# A nanobody interface on Haemophilus influenzae NTHI1811

The nanobody covered a surface of the Haemophilus influenzae UPF0260 protein NTHI1811 made up of a strand edge, the loops around it and a helical patch bearing aromatic side chains. All structures and binding effects described here were model predictions, and experiments might show otherwise.

Target sequence: MQSNMQLEPNFWQTKSLLEMTESEWEALCDGCGKCCYRKYIQGRSKRQKLYYTRIACNLLDVETGKCGNYSERFNIETDCTKLTKKNLPDFHWLPDTCAYRLLYEGKTLPEWHPLISGSPHSVKNADILIKNGIHERDVIDWFEFIIDEDHTFK

Starting nanobody: EVQLVESGGGLVQPGGSLTLSCAASGFTFSNYDMAWYRQAPGKKRELVAYISNSGSIYYMKSVKGRFTISRDNAKNSVYLQMNSLRAEDTAVYYCAAIRRRSPLGYWGQGTLVTVSS

Modelled complex:
Amino acid sequence: MQSNMQLEPNFWQTKSLLEMTESEWEALCDGCGKCCYRKYIQGRSKRQKLYYTRIACNLLDVETGKCGNYSERFNIETDCTKLTKKNLPDFHWLPDTCAYRLLYEGKTLPEWHPLISGSPHSVKNADILIKNGIHERDVIDWFEFIIDEDHTFK
Amino acid sequence: EVQLVESGGGLVQPGGSLTLSCAASGFTFSNYDMAWYRQAPGKKRELVAYISNSGSIYYMKSVKGRFTISRDNAKNSVYLQMNSLRAEDTAVYYCAAIRRRSPLGYWGQGTLVTVSS
């Protein structure tokens, strides 16, 4: 039996997340790279605040937003976490533009998403990428690189 | 649930001493680097002292020789011994937990240190 590597048309509209093939699941990623940046949580309970930083995983290509060694990332970065259908509810810290978060919350994909636009370049043109990333190995004072201070934690 | 709870802040005269403590829970403490940050009114946050999970230590220039960071992995705690306190040390002091190669780090709500005569 051959593997079905083709994407069903409009699968992000017609399938639940659990019904998606591996190829369809991977195609949801817009390649923005935000999930590979370090984040801080301050406080507890309903007063928690989530902060994004410019501090990137050492494997991230900060110019392209792509993992520089995707196939071996779990062997090199032992705390790297694969996002799966089962663990997705635990990742409330995903960016508010992330397709996995949007679809989990019952929302639609933005017009710049490659599945909508038909172009791999539309993500960069949407100006949603983290700029001036710095690899973790080069950082001493982590708080220097905080981007936003008030991303409320749900 | 991760918690970092600072304690030991208070009012102290110049030249005095305080010990700050930070009790950590909700993560494997020995895997984390620990740090003390401070923020004075109208100033940006600054890294005061850092102790890695392997015991490597850093101090900012103005506190070196006066402050000592230490950790006790058995008690899930990090400490900042502050001696020879000066008015410029007045700030809210924050405990932070950082793990290299982890997407998440944490910081507490802080404890106020006031140095005044």

Residues were numbered sequentially along each chain, without an antibody numbering scheme. At the start, binder P103 and G105 in CDR3 and framework W107 paired their backbones with target K39, I41 and G43, while the binder framework also rested against target D141 and F143. Each step mutated the baseline, meaning the best design up to that point, and was compared with it.

## The middle of CDR3

The first step, R to I at position 101, was predicted to impair binding. The arginine had formed a salt bridge with target E77 and hydrogen bonds with target I76 and E136. The mutant could not be placed reliably, so a poor match between isoleucine and this polar patch was only a possible explanation.

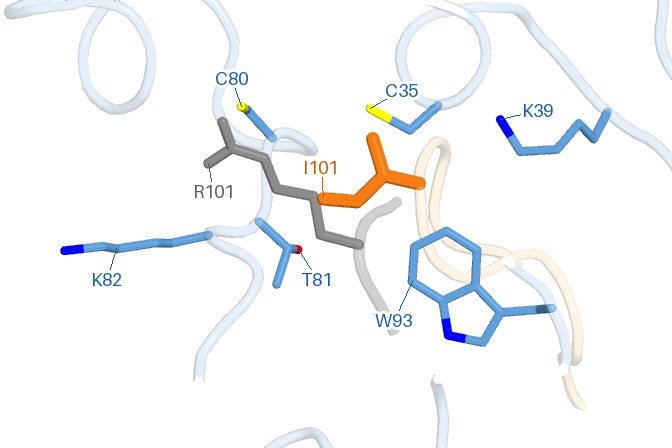
R to I at position 101, with the old binder overlaid on the new pose, the old side chain gray, the new one orange and target residues including K39, T81 and W93 blue. In every panel, a dashed line is a polar contact in that particular model; the discussion ignores those that don't recur across predictions.

R to Y at position 101 was predicted to be neutral, and the baseline stood. Tyrosine gave up the salt bridge but kept the backbone hydrogen bond to target E136 and lay against that residue. A positive charge therefore seemed dispensable here.

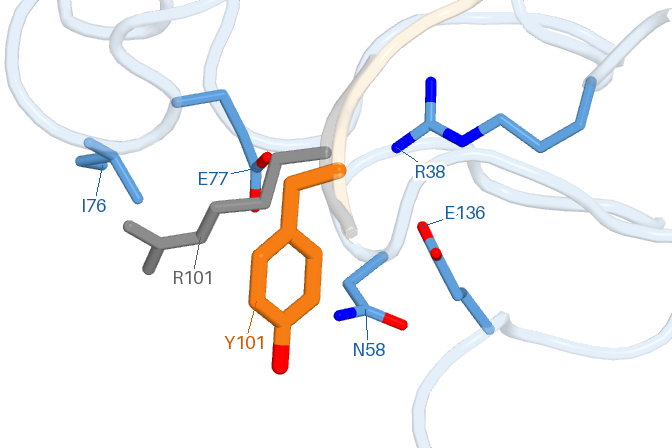
R to Y at position 101, with target I76, E77 and E136.

L to Q at position 104 was predicted to weaken binding. Leucine had nestled against target K39, I41 and W93, and no dependable pose emerged for glutamine. A polar amide probably suited this largely nonpolar contact less well.

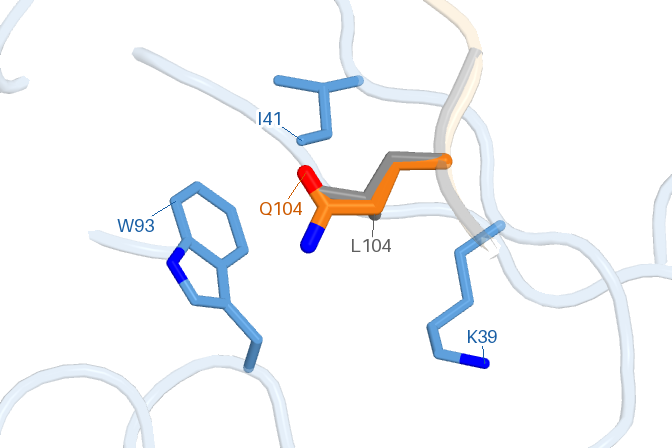
L to Q at position 104, with target K39, I41 and W93.

A charge reversal, R to D at position 101, was predicted to be harmless but was not kept. Aspartate lost the arginine's contacts and only grazed target D79. New contacts elsewhere, including a hydrogen bond from binder Q3 to target R44, may have compensated.

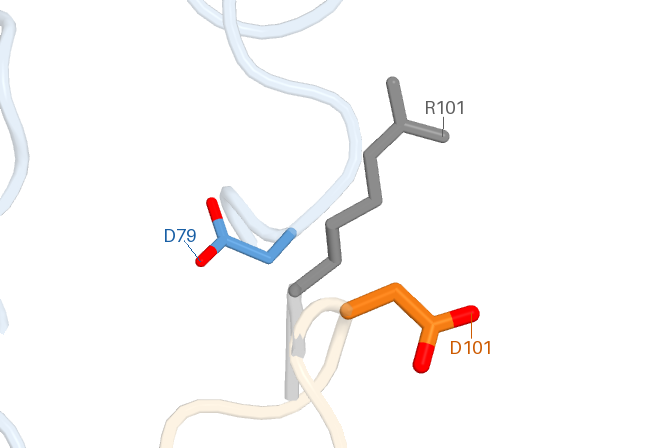
R to D at position 101 near target D79, with the old binder overlaid on the new pose.

R to H at position 99 was predicted to leave binding about the same, so arginine stayed. A salt bridge with target D79 gave way to a backbone hydrogen bond with target R38, suggesting that this ion pair was also replaceable.

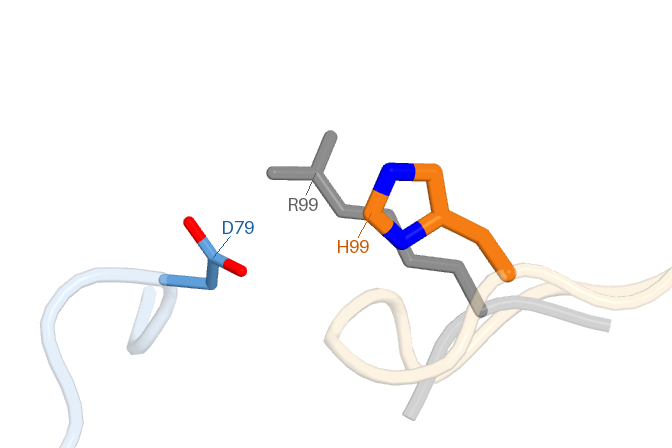
R to H at position 99, with target D79.

The next step combined R to L at position 99, R to K at position 100 and R to Y at position 101, and was predicted to be deleterious. The arginines had engaged target D79, E136 and E77, respectively, and the mutant's placement was uncertain. Tyrosine alone had been tolerated, which implicated the other mutations or the combination.

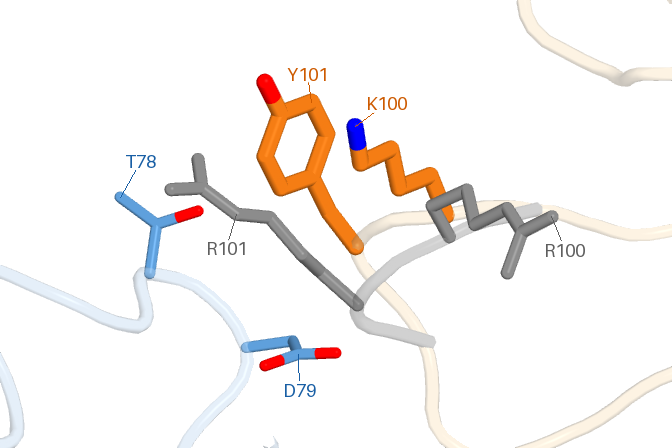
R to Y at position 101 and R to K at position 100 near target T78 and D79, with the old binder overlaid on the new pose.

P to L at position 103 was predicted to improve binding and entered the baseline. Leucine preserved the backbone pairing with target K39 and the contact with target W93, and added a backbone hydrogen bond to target D79. Unlike proline, leucine has a backbone NH and greater torsional freedom, which may have helped the loop settle.

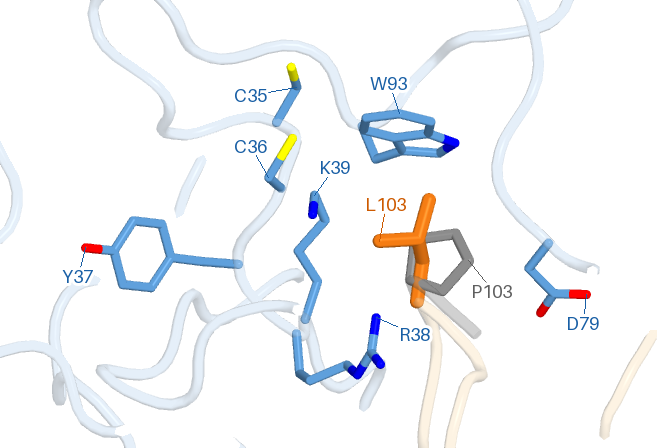
P to L at position 103, with target K39, D79 and W93.

## The flanks of CDR3 and the neighbouring loops

Together, I to N at position 98, R to Y at position 101 and G to A at position 105 were predicted to be harmful. Binder N98 still touched target W142 but lacked the isoleucine's contact with target Y40, which the new alanine now met. The added methyl group may have crowded this spot, although backbone pairing survived and no mutation could be singled out.

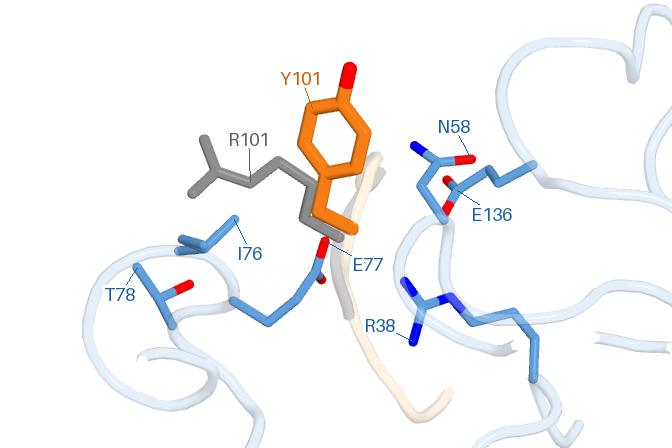
R to Y at position 101, with target R38, E77 and E136.

I to T at position 57, I to D at position 98 and L to P at position 103 were jointly predicted to impair binding severely. Position 57 had no lasting target contact before or after, and proline lost the hydrogen bond to target D79. Aspartate gained a salt bridge with target R38 and a hydrogen bond with target Y40, but these may not have repaid the cost of stripping water from a charge beside aromatic rings.

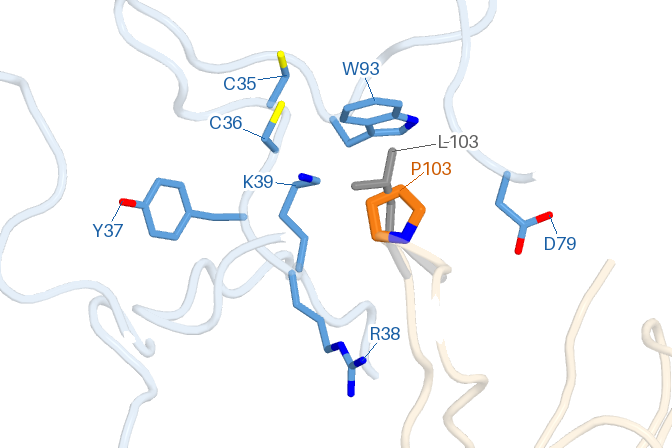
L to P at position 103, with target K39, D79 and W93.

In CDR2, Y to W at position 50 was predicted to be neutral and was not retained. Tyrosine had made no persistent target contact, and the larger ring merely brushed target W142, apparently too lightly to matter.

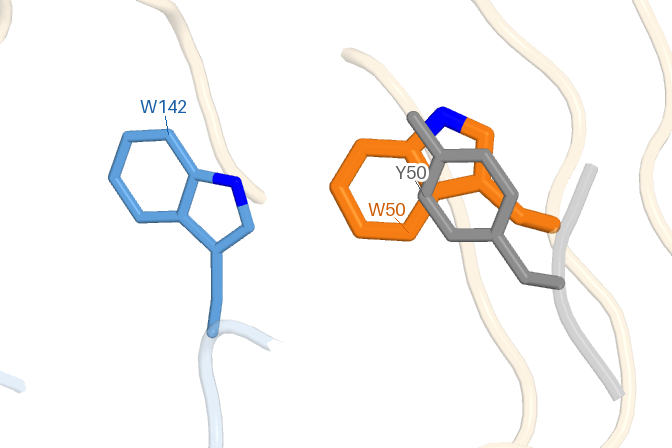
Y to W at position 50, with target W142.

In CDR1, D to W at position 33 was predicted to have little effect, leaving the baseline in place. Neither side chain engaged the target steadily, and the contacts gained and lost elsewhere appeared to balance.

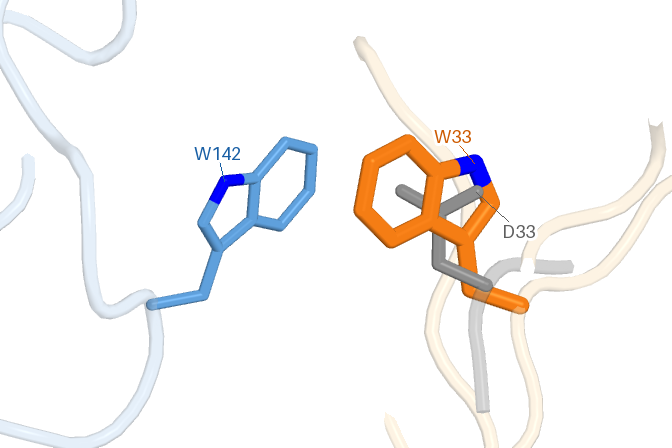
D to W at position 33, with target W142.

A step joining I to N at position 98, R to N at position 99 and R to Y at position 101 was predicted to strengthen binding, and all three were carried forward. Binder N98 kept the packing against target Y40 and W142 and added hydrogen bonds to target R38 and Y40, while binder N99 and Y101 made only glancing contacts. Binder D33 and Y37 also gained contacts with target W142.

The neutral amide plausibly suited a site that was both polar and aromatic. However, binder N98 and Y101 had also appeared in the unfavorable combination containing R99 and A105, so the benefit seemed to depend on position 99, position 105 or both.

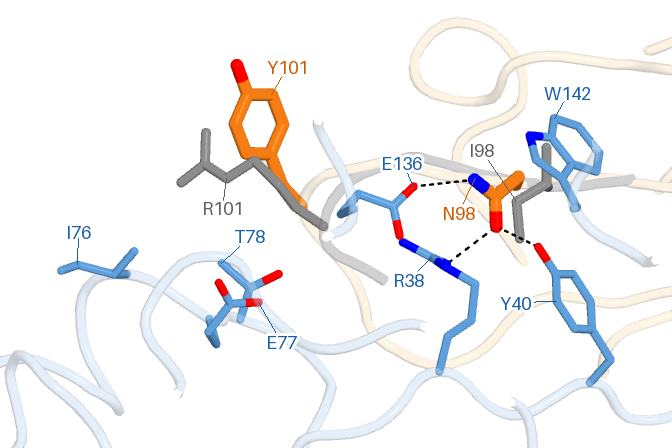
I to N at position 98 and R to Y at position 101, with target R38, Y40, T78 and W142.

Combining Y to M at position 50, A to M at position 96 and L to Y at position 103 was predicted to be strongly deleterious. Binder positions 96 and 35 lost their packing against target W142. Tyrosine at 103 gained a hydrogen bond to target E77 but no longer touched target C36. Extra bulk at 96 may have disturbed the fit around the target tryptophan, though that mutation was not tested alone.

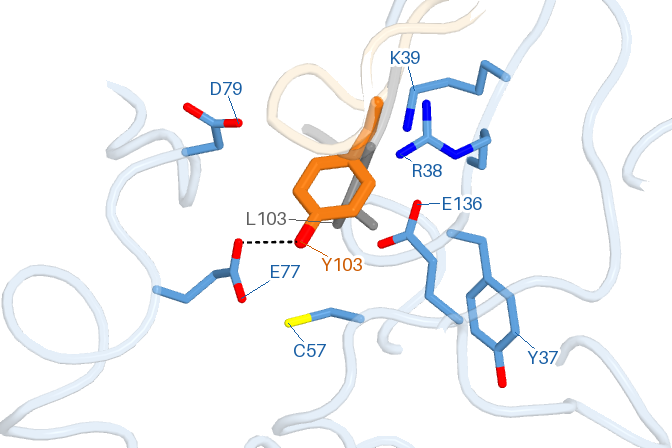
L to Y at position 103, with target Y37, R38, C57 and E77.

## The CDR3 tip and the aromatic patch

On its own, L to P at position 103 was predicted to weaken binding slightly. In this baseline, leucine lay against target C36, Y37, R38 and C57. Proline lost that packing but maintained the backbone pairing with target K39, which may have limited the cost.

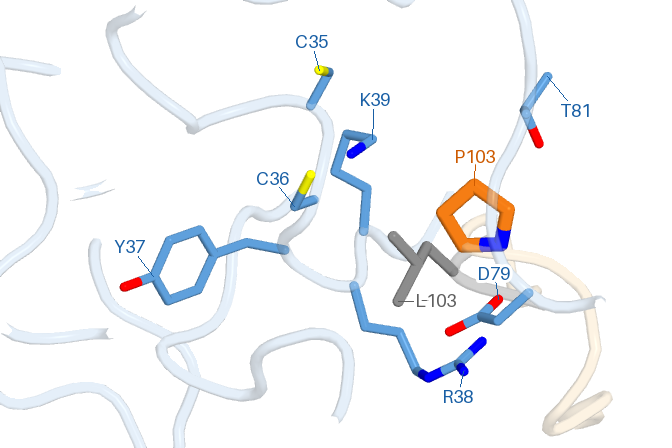
L to P at position 103, with target C36, Y37, R38 and K39.

N to D at position 98, Y to R at position 101 and L to P at position 103 were together predicted to be very harmful. Aspartate again formed a salt bridge with target R38, arginine only skimmed target T78 and D79, and binder D33 and A35 lost contact with target W142. Because proline alone had cost little, the other mutations or their interplay probably mattered. Both designs carrying D98 fared much worse, casting suspicion on that charge without isolating it.

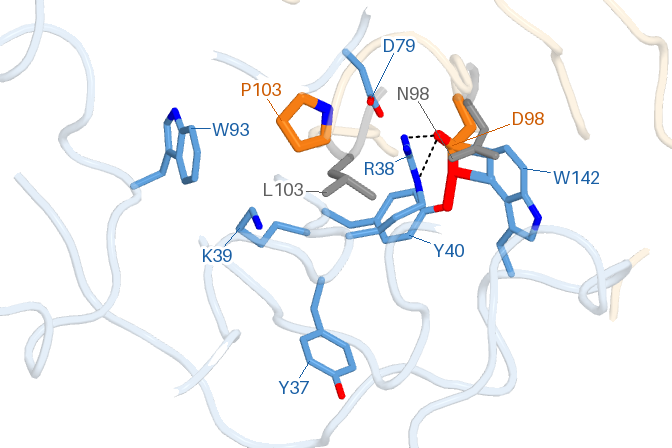
L to P at position 103 and N to D at position 98, with target R38, K39, Y40 and W142.

The combination of N to Y at position 98, R to N at position 100 and S to R at position 102 was predicted to weaken binding greatly. Tyrosine lost the hydrogen bonds to target R38 and Y40, and binder D33, A35 and Y37 lost contacts with target W142. A hydrogen bond from binder N100 to that tryptophan and a salt bridge from binder R102 to target D79 evidently did not compensate.

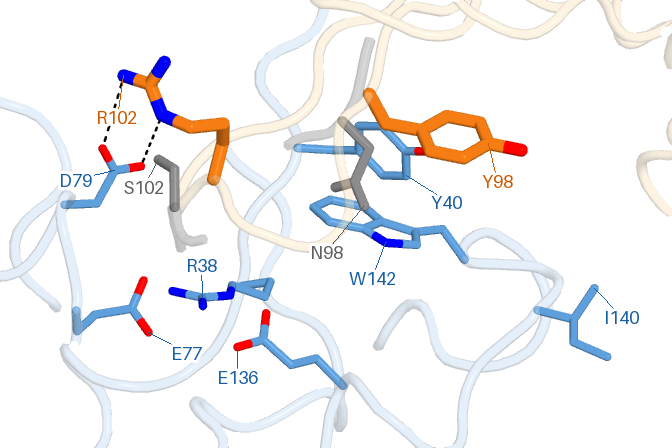
N to Y at position 98 and S to R at position 102, with target R38, Y40, D79 and W142.

S to W at position 102 was predicted to be slightly beneficial and joined the baseline. Serine had offered only a backbone hydrogen bond to target R38. With tryptophan, that bond moved to target K39, and the ring lay among target C35, T81, K82, L83, F91 and W93. Covering this partly hydrophobic surface probably accounted for the modest gain.

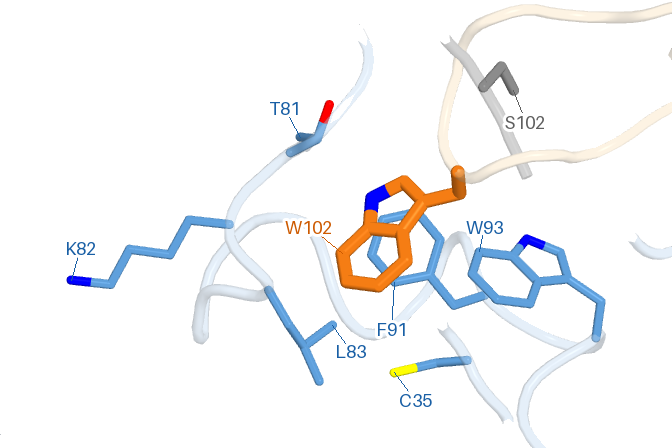
S to W at position 102 near target C35, L83, F91 and W93, with the old binder overlaid on the new pose.

L to R at position 103 was predicted to be neutral, so leucine remained. Arginine kept the backbone pairing and formed salt bridges with target E77 and E136. It also lost packing against target C36 and Y37 and approached the positive charge of target R38, which may have cancelled the benefit.

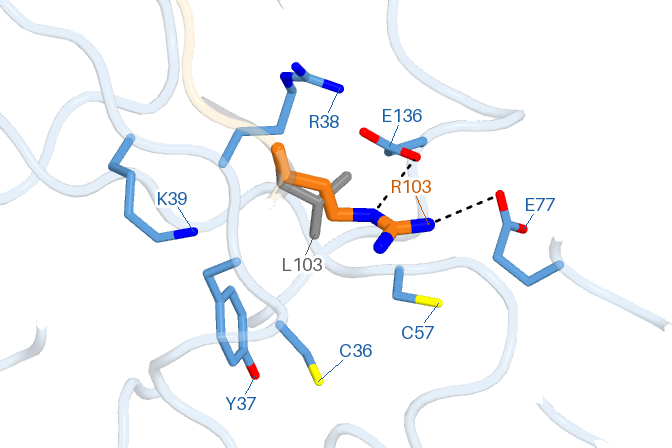
L to R at position 103, with target R38, E77 and E136.

D to Y at position 33 was predicted to impair binding. Both side chains rested against target W142, and the binder framework gained contacts with target F143 and F153. The contacts did not explain this result.

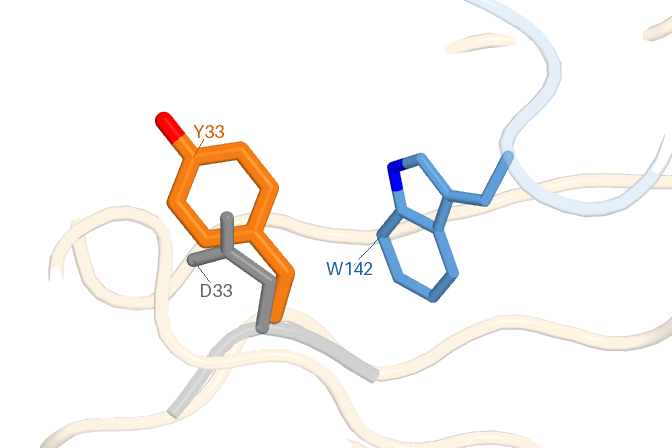
D to Y at position 33, with target W142.

## The whole interface

The best design carried I to N at position 98, R to N at position 99, R to Y at position 101, S to W at position 102 and P to L at position 103. It was predicted to bind far better than the starting nanobody, with moderate confidence in the modelled interface.

Final nanobody: EVQLVESGGGLVQPGGSLTLSCAASGFTFSNYDMAWYRQAPGKKRELVAYISNSGSIYYMKSVKGRFTISRDNAKNSVYLQMNSLRAEDTAVYYCAANNRYWLLGYWGQGTLVTVSS

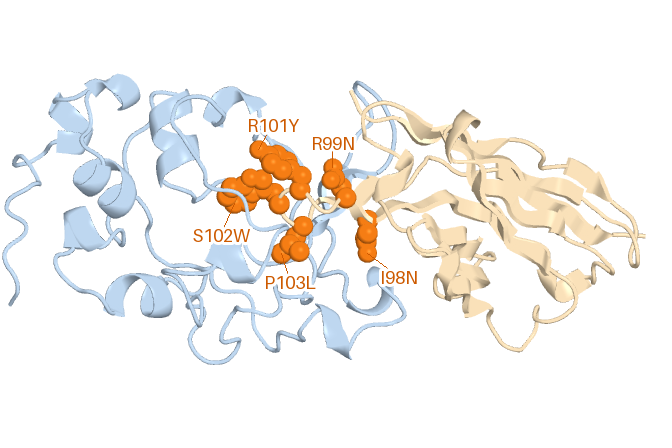
The final complex, with the target pale blue, the binder pale orange and side chains that differ from the start as orange spheres.

The predictions favored a binder that paired the backbone of positions 103, 105 and 107 with target K39, I41 and G43, with nonpolar side chains alongside. These were tryptophan at 102 against target L83, F91 and W93, leucine at 103 near target C36 and C57, and leucine at 104 against target I41 and W93. Arginine was also tolerated at 103. At 98, the preferred combination placed a neutral amide beside target R38 and Y40, accompanied by binder N99, Y101 and G105. Small binder residues D33, A35 and A96, together with framework Y37, accommodated target W142.

The predictions disfavored isoleucine at 101, proline at 103, glutamine at 104 and tyrosine at 33, each tested alone. Aspartate or tyrosine at 98, methionine at 96 and alanine at 105 were suspect only as parts of combinations. Added salt bridges did not reliably improve predicted binding, and the favored designs instead preserved strand pairing and close packing around the target's aromatic residues.